Engineer: The target is a bacterial Zn-ribbon domain-containing OB-fold protein.

Target sequence: MNNAHALAGDPYVAAFPENLPFWEAAARGRLLLPRCADCGQAHWHPRAHCPYCRSEAVRWEEASGRGTIHACTVIRRPDSHCVLAYVQVEEGPLMMTNIIDAAPEDLHIGMAVRCDFRATAEGRHAPVFRPA

Starting nanobody, numbered sequentially along the chain: QVQLQESGGGLVQAGGSLRLSCAASGTIDNVIFSGWYRQAPGKERELVAGIEFHDFTDYADSVKGRFTISRDNAKNTVYLQMNSLKPEDTAVYYCAVLAFDRGGGFRPYEYWGQGTQVTVSS

Here is the predicted structure of the unmutated complex.
Amino acid sequence: MNNAHALAGDPYVAAFPENLPFWEAAARGRLLLPRCADCGQAHWHPRAHCPYCRSEAVRWEEASGRGTIHACTVIRRPDSHCVLAYVQVEEGPLMMTNIIDAAPEDLHIGMAVRCDFRATAEGRHAPVFRPA
Amino acid sequence: QVQLQESGGGLVQAGGSLRLSCAASGTIDNVIFSGWYRQAPGKERELVAGIEFHDFTDYADSVKGRFTISRDNAKNTVYLQMNSLKPEDTAVYYCAVLAFDRGGGFRPYEYWGQGTQVTVSS
């Protein structure tokens, strides 16, 4: 199935078409971050304007996928759990995300993590992080 | 202090529908999760439906296909549409919002509503 066709049918992607390059790269396992060409800072959540200097010179840059847990919490269910986190990526920003493949008791602030992707039912590949 | 208020509960016949609403009295910054929990007499509170950042949703197996969570960020409101209700859905339903406090070292904070009773008769 054509990935561009699946993304076009996703209302979340359609609502923010400027972020299509992010989702296309994520489908190929590549994490993009927006970086301002004027002040040099990357940011998250992607915006057409830099949140620090308000420049429109924002470009997509491929990130390393490495980071550390800045904050996390666990939502428990009877037979499962979900880890919600902020991850500090090497490029600077804090990303709101999930941690997968780790027991809640093994998580700690500063723990090294690496980006991976989890497909949604709508065809987006959402960035998640796992122990490095 | 932001307050959560649930509405839309009540008595309904099996097979019927209800729509729960959860309105926040103001804006909560850095919300990572909004959800509906329920607690029946003598049971532990359980997550029924949740909506995360990027609008990922998740549902308890017992309600999949019957319940739908949604939100309207402009109104600071989260909804639970409950269809094909069964007597075992009888419980007090609670709205919860989870956020990180950026000023306090990104500690998670939980906001809870007072609960609304849903009773499904056969």
């Amino acid at each position: 199935m054509n990935n561009a066709h699946a993304l076009a049918g996703d209302p979340y992607v359609a609502a923010f078409p400027e972020n299509l390059p992010f989702w296309e790269a994520a489908a190929r396992g590549r994490l993009l971050l927006p970086r301002c060409a004027d002040c040099g800072q990357a940011h998250w959540h992607p915006r057409a304007h830099c949140p620090y200097c308000r420049s429109e010179a924002v470009r997509w840059e491929e990130a390393s996928g490495r980071g550390t847990i800045h904050a996390c919490t666990v939502i428990r269910r009877p037979d499962s759990h979900c880890v919600l986190a902020y991850v500090q990526v090497e490029e600077g920003p804090l990303m709101m995300t999930n941690i997968i493949d780790a027991a809640p008791e093994d998580l700690h602030i500063g723990m090294a993590v690496r980006c991976d992707f989890r497909a949604t039912a709508e065809g987006r590949h959402a960035p998640v992080f796992r122990p490095a | 202090q932001v307050q959560l208020q649930e509405s839309g509960g009540g008595l309904v016949q099996a097979g019927g529908s209800l729509r729960l609403s959860c309105a926040a009295s103001g804006t909560i910054d850095n919300v990572i999760f909004s959800g509906w929990y329920r607690q029946a007499p003598g049971k532990e509170r359980e997550l029924v439906a949740g909506i995360e950042f990027h609008d990922f949703t998740d549902y308890a197996d017992s309600v999949k296909g019957r319940f739908t969570i949604s939100r309207d960020n402009a109104k600071n409101t989260v909804y639970l549409q409950m269809n094909s209700l069964k007597p075992e859905d009888t419980a007090v339903y609670y709205c919860a919002v989870l956020a990180f406090d950026r000023g306090g070292g990104f500690r998670p904070y939980e906001y809870w509503g007072q609960g609304t009773q849903v009773t499904v008769s056969s």

Analyst: All structures and binding effects here are computed predictions, not measurements.

Engineer: The first round puts tyrosine in place of Arg102, a binder CDR3 residue that only grazes the target's Tyr86. What happens?

Analyst: It comes out far behind the starting design in the prediction, with no reliable pose. Arginine's faint contact doesn't explain so large a drop, though its charge or flexibility may matter. Arg102 stays.

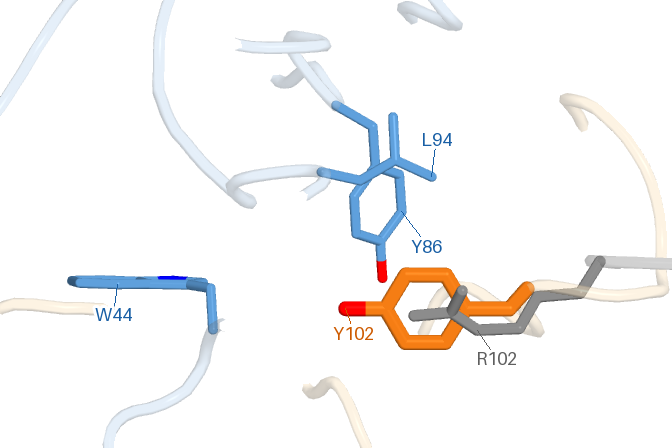
Tyrosine in place of Arg102 near target Trp44, Tyr86 and Leu94, with the old side chain gray, the new one orange and target residues blue. Here and below, any dashes link polar atoms that lie close in one sampled model; only those that persist from model to model count as bonds in the text.

Engineer: What about phenylalanine in place of Leu98, also in CDR3? The leucine brushes the target's Thr73 and Leu84.

Analyst: That comes out ahead in the prediction and becomes the running best. Phe98 rests against target Ile75, and the loop's contacts shift. Binder Arg102 and Gly105 gain backbone hydrogen bonds to target His70, binder Phe100 reaches target Thr73, and binder Phe106 leaves target His70, Tyr86 and Leu94. The larger ring may reseat CDR3 along the target's strand.

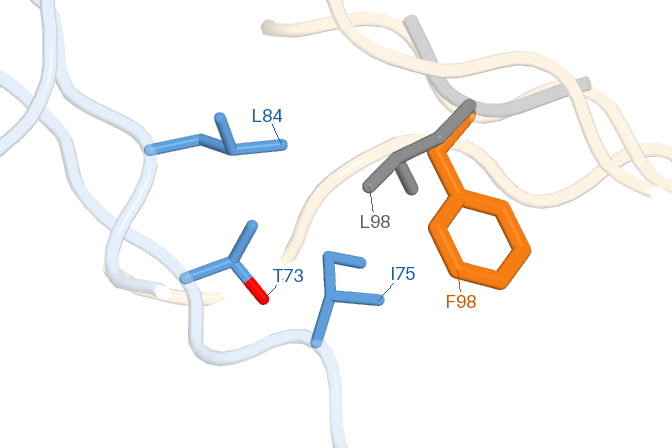
Phenylalanine in place of Leu98, with target Thr73, Ile75 and Leu84.

Engineer: Next is glycine in place of both Phe33 in CDR1 and Phe98. Both rings touch target Ile75, and Phe33 also meets target Leu84.

Analyst: The pair falls far behind the running best in the prediction, and no dependable pose emerges. Removing the rings probably uncovers a hydrophobic patch and loosens the backbone, but neither edit can be blamed alone.

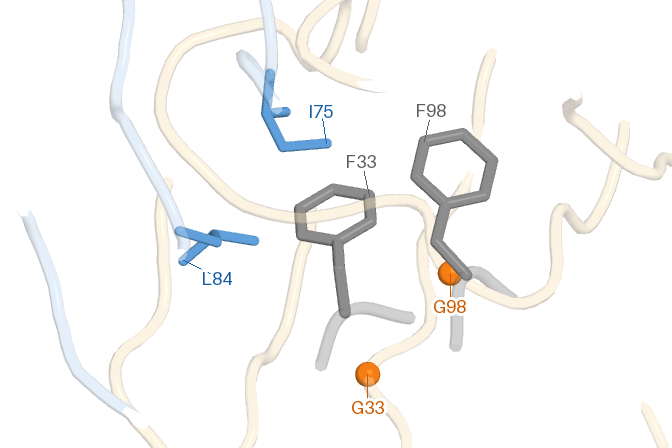
Glycine in place of Phe33 and Phe98, overlaid on the earlier pose, with target Ile75 and Leu84.

Engineer: And tyrosine in place of Phe33, against that same Ile75 and Leu84 patch?

Analyst: The prediction puts it far ahead, so Tyr33 joins Phe98 in the running best. The ring keeps both contacts, while binder Arg102 gains a hydrogen bond to target Tyr86. The added hydroxyl has no evident partner, so the local contacts don't explain the size of the gain.

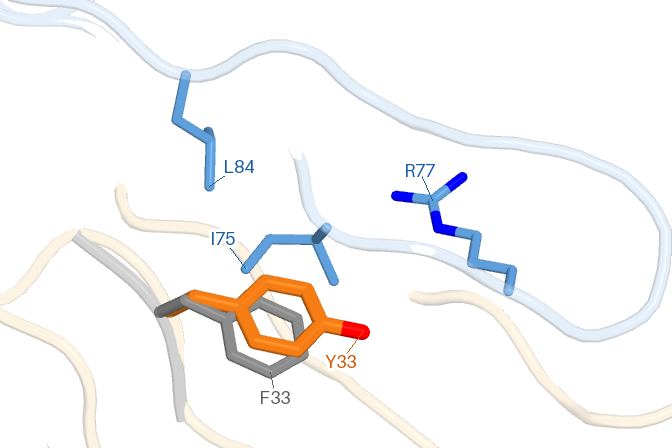
Tyrosine in place of Phe33, with target Ile75, Arg77 and Leu84.

Engineer: In CDR3, Gly105 now makes backbone-to-backbone hydrogen bonds with target His70 and Cys72. How does aspartate in place of Gly105 fare?

Analyst: It lands far behind in the prediction. Asp105 holds no steady contact, binder Arg102 and Gly104 lose their backbone bonds to target His70, and binder Phe106 moves from target Cys72 back to its original partners. Glycine probably permits a close approach or backbone shape that a side chain disrupts.

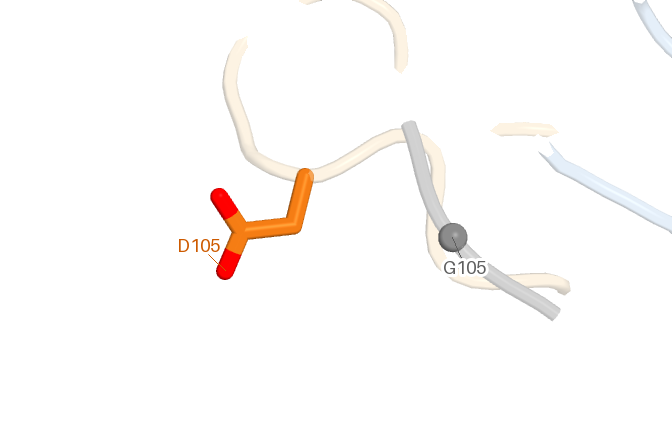
Aspartate in place of Gly105, with the old binder overlaid on the new pose and no target residue near enough to draw.

Engineer: Suppose leucine returns in place of Phe98, whose ring lies on target Ile75.

Analyst: The reversal comes out behind in the prediction. Leu98 only skims target Thr73 and Ile75. CDR2 gains contacts, including a salt bridge from Glu52 to target Arg118, but CDR3 loses hydrogen bonds to target His70 and Tyr86. This supports the idea that Phe98 positions the loop, and it stays.

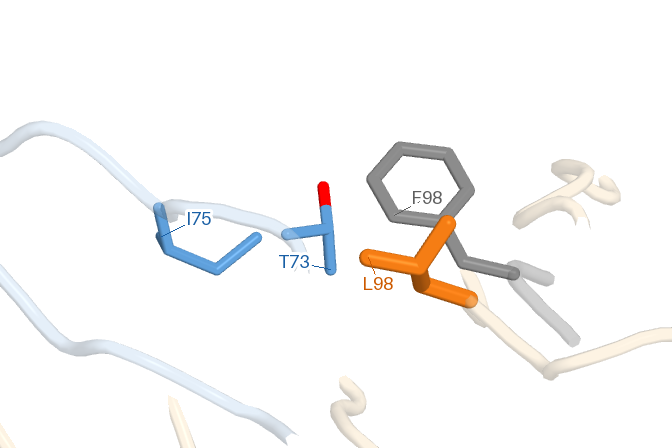
Leucine in place of Phe98, with target Thr73 and Ile75.

Engineer: In CDR2, Asp58 lies against target Arg77 and forms a salt bridge with it. What does tyrosine in place of Asp58 do?

Analyst: In the prediction, it ends up behind the running best. Tyr58 still touches Arg77 but cannot pair with its charge, which is a likely cost. Binder Glu52 again bridges to target Arg118, while CDR3 again loses bonds to target His70 and Tyr86.

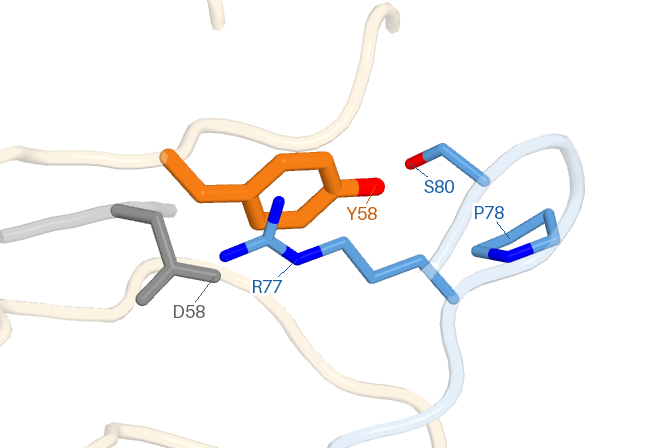
Tyrosine in place of Asp58, with target Arg77, Pro78 and Ser80.

Engineer: This round combines arginine in place of Asn30 in CDR1 with serine in place of Gly105. Asn30 hydrogen-bonds to target Tyr86, and Gly105 to target His70 and Cys72.

Analyst: Together they come out behind in the prediction. Arg30 leans on Tyr86 without the hydrogen bond, Ser105 finds no lasting contact, and binder Arg102 loses its bonds to His70 and Tyr86. Serine lets go much as aspartate did, suggesting a need for glycine, although the two edits' effects aren't separated.

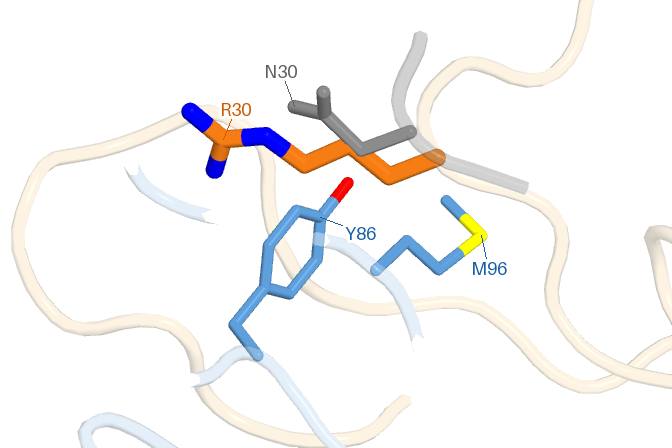
Arginine in place of Asn30, with target Tyr86 and Met96.

Engineer: What about glutamate in place of Arg102? In the running best, that arginine bonds through its backbone to target His70, and both lies against and hydrogen-bonds to target Tyr86.

Analyst: Glutamate leaves the design far behind in the prediction, without a trustworthy pose. Since tyrosine also fared badly here, arginine's long, positively charged side chain seems to suit the surface around Tyr86.

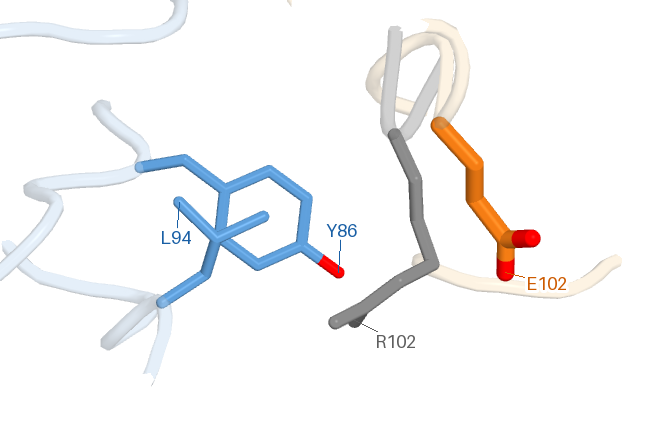
Glutamate in place of Arg102, overlaid on the earlier pose, with target Tyr86 and Leu94.

Engineer: Then comes phenylalanine in place of Asn30, the CDR1 hydrogen-bond partner of target Tyr86.

Analyst: That one is far behind in the prediction, and the binder can't be placed with confidence. Phenylalanine cannot supply the amide's hydrogen bond, and its rigid ring may be harder to accommodate than the flexible arginine tried earlier.

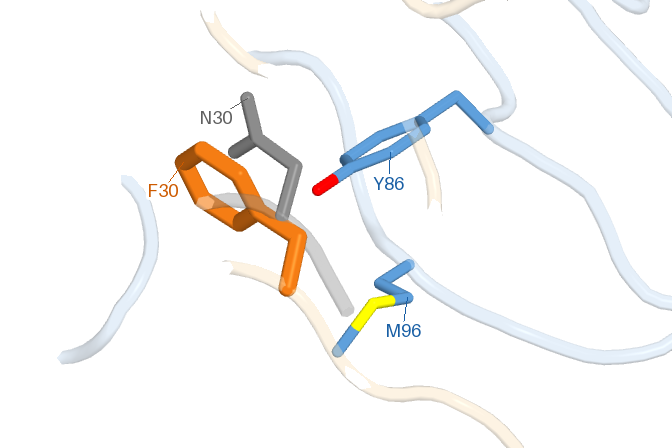
Phenylalanine in place of Asn30, with target Tyr86 and Met96.

Engineer: How about serine in place of Asp58, at the salt bridge to target Arg77?

Analyst: The prediction sets it far behind and gives no convincing pose. Serine lacks both aspartate's charge and tyrosine's broad surface, so it may have little to offer Arg77. Asp58 remains.

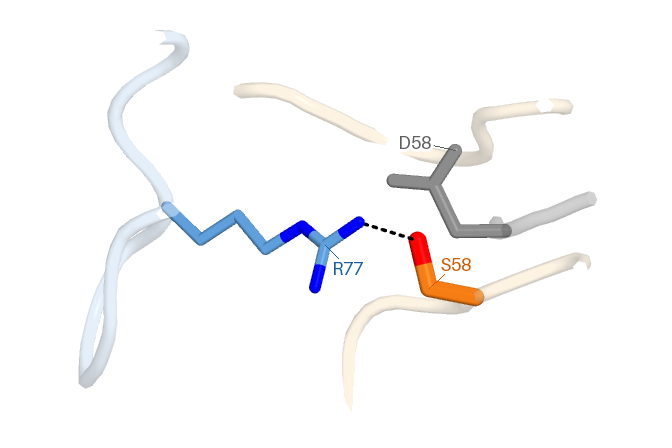
Serine in place of Asp58, with target Arg77.

Engineer: Now CDR3 takes isoleucine in place of Phe100 and aspartate in place of Phe106. Phe100 covers target Ala71, Cys72, Thr73, Leu84, Ala85 and Tyr86. Phe106 sits against target Cys72, Leu107, His108 and Ile109.

Analyst: This variant comes out far behind in the prediction. Ile100 no longer reaches Leu84 or Ala85, Asp106 hardly meets Cys72 and Ile109, and binder Arg102 loses its bond to Tyr86. Reduced hydrophobic coverage is a plausible cause, but this round can't apportion it between the edits.

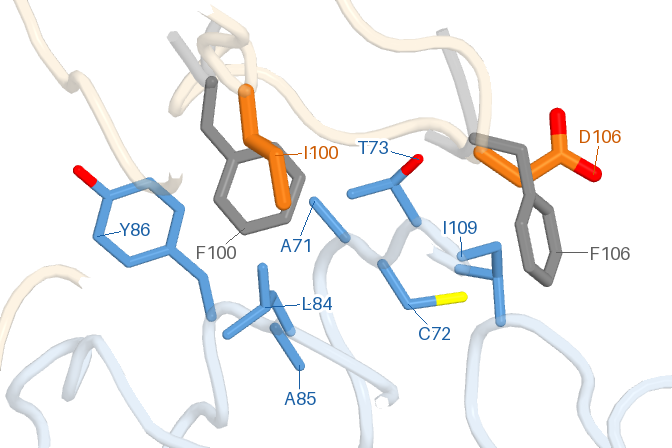
Isoleucine in place of Phe100 and aspartate in place of Phe106, with target Ala71 to Thr73, Leu84 to Tyr86, and Ile109.

Engineer: His54 in CDR2 hydrogen-bonds to target Asn98. What follows from proline in place of His54?

Analyst: The design drops far behind in the prediction, and its pose is uncertain. Proline restricts the backbone and removes its amide hydrogen, so distortion of CDR2 may matter more than losing the bond to Asn98.

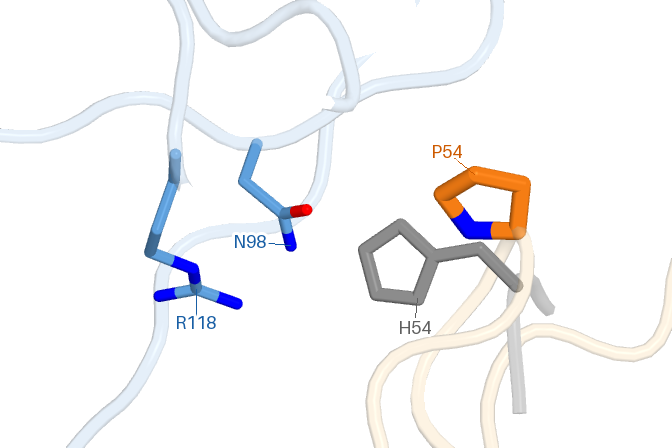
Proline in place of His54, with target Asn98 and Arg118.

Engineer: And isoleucine in place of Phe100 alone, where the ring spans the target strands carrying Cys72 and Tyr86?

Analyst: By itself, it also comes out far behind in the prediction. Ile100 retains only target Leu84, and hydrogen bonds vanish from binder Arg102 to target Tyr86 and from binder Gly104 to target His70. Being hydrophobic is apparently not enough: a flat ring probably bridges the strands better than a branched chain.

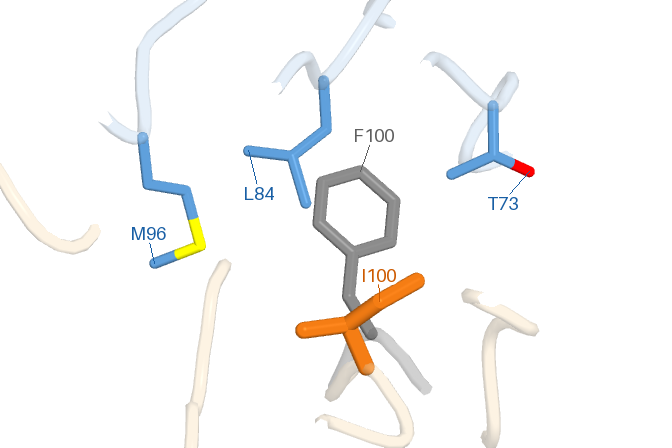
Isoleucine in place of Phe100, with the old binder overlaid on the new pose, near target Thr73, Leu84 and Met96.

Engineer: What about asparagine in place of His54 together with tyrosine in place of Phe106? His54 bonds to target Asn98, and Phe106 contacts target Cys72 and Leu107 through Ile109.

Analyst: The combination comes out ahead in the prediction, and both edits are kept. Tyr106 rests on target His108 and Ile109 and hydrogen-bonds to the Ile109 backbone. Asn54 only brushes target Tyr12, Asn98 and Arg124, and binder Arg102 loses its bond to target Tyr86. The new hydroxyl's bond could explain the gain, but neither edit is tested alone.

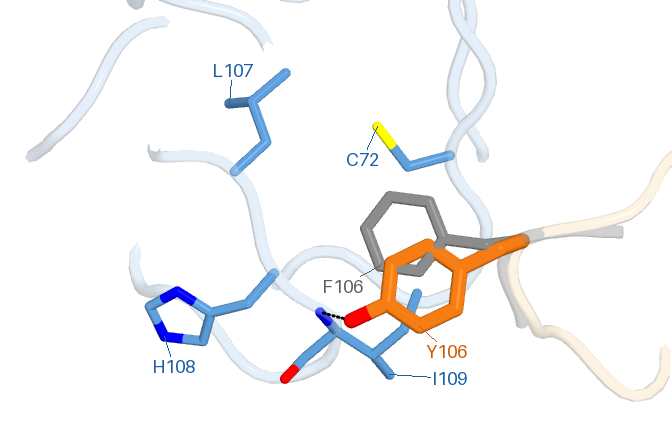
Tyrosine in place of Phe106, with target Cys72, Leu107, His108 and Ile109.

Engineer: Which design is best overall?

Analyst: The one carrying Tyr33, Asn54, Phe98 and Tyr106. It comes out far ahead of the start in the prediction, with a confidently modelled interface.

Final sequence: QVQLQESGGGLVQAGGSLRLSCAASGTIDNVIYSGWYRQAPGKERELVAGIEFNDFTDYADSVKGRFTISRDNAKNTVYLQMNSLKPEDTAVYYCAVFAFDRGGGYRPYEYWGQGTQVTVSS

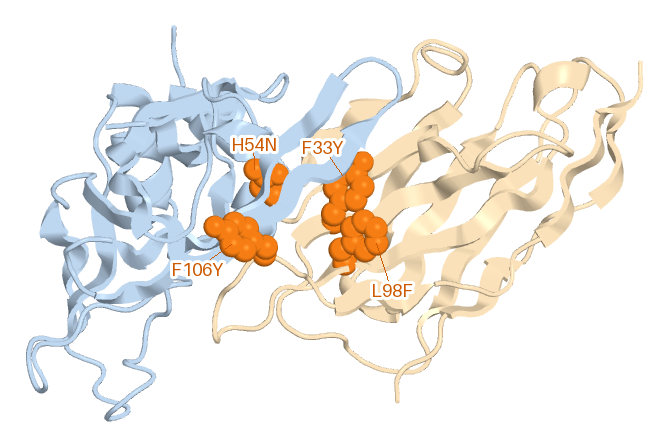
The whole final complex, with the target pale blue, the binder pale orange and side chains that differ from the start as orange spheres.

Engineer: So what does this target want from a binder?

Analyst: The predictions favor aromatic rings over its hydrophobic strands: binder Tyr33 on target Ile75 and Leu84, Phe98 on target Ile75, and Phe100 across the strands bearing target Cys72 and Tyr86. Binder Ile32 and Phe53, never edited, cover target Leu84 and Met96. At binder position 106, tyrosine appears to suit the target's Ile109 loop.

Around that core, they favor binder Asp58 for its charge pairing with target Arg77, binder Asn30 and Arg102 beside target Tyr86, and binder Gly105 for backbone bonding to target His70 and Cys72. Binder position 54 accepts asparagine, at least alongside Tyr106.

In the binder, they disfavor trading the core rings for smaller side chains, neutralizing Asp58, replacing Arg102 with tyrosine or glutamate, and introducing phenylalanine at 30, proline at 54 or a side chain at 105.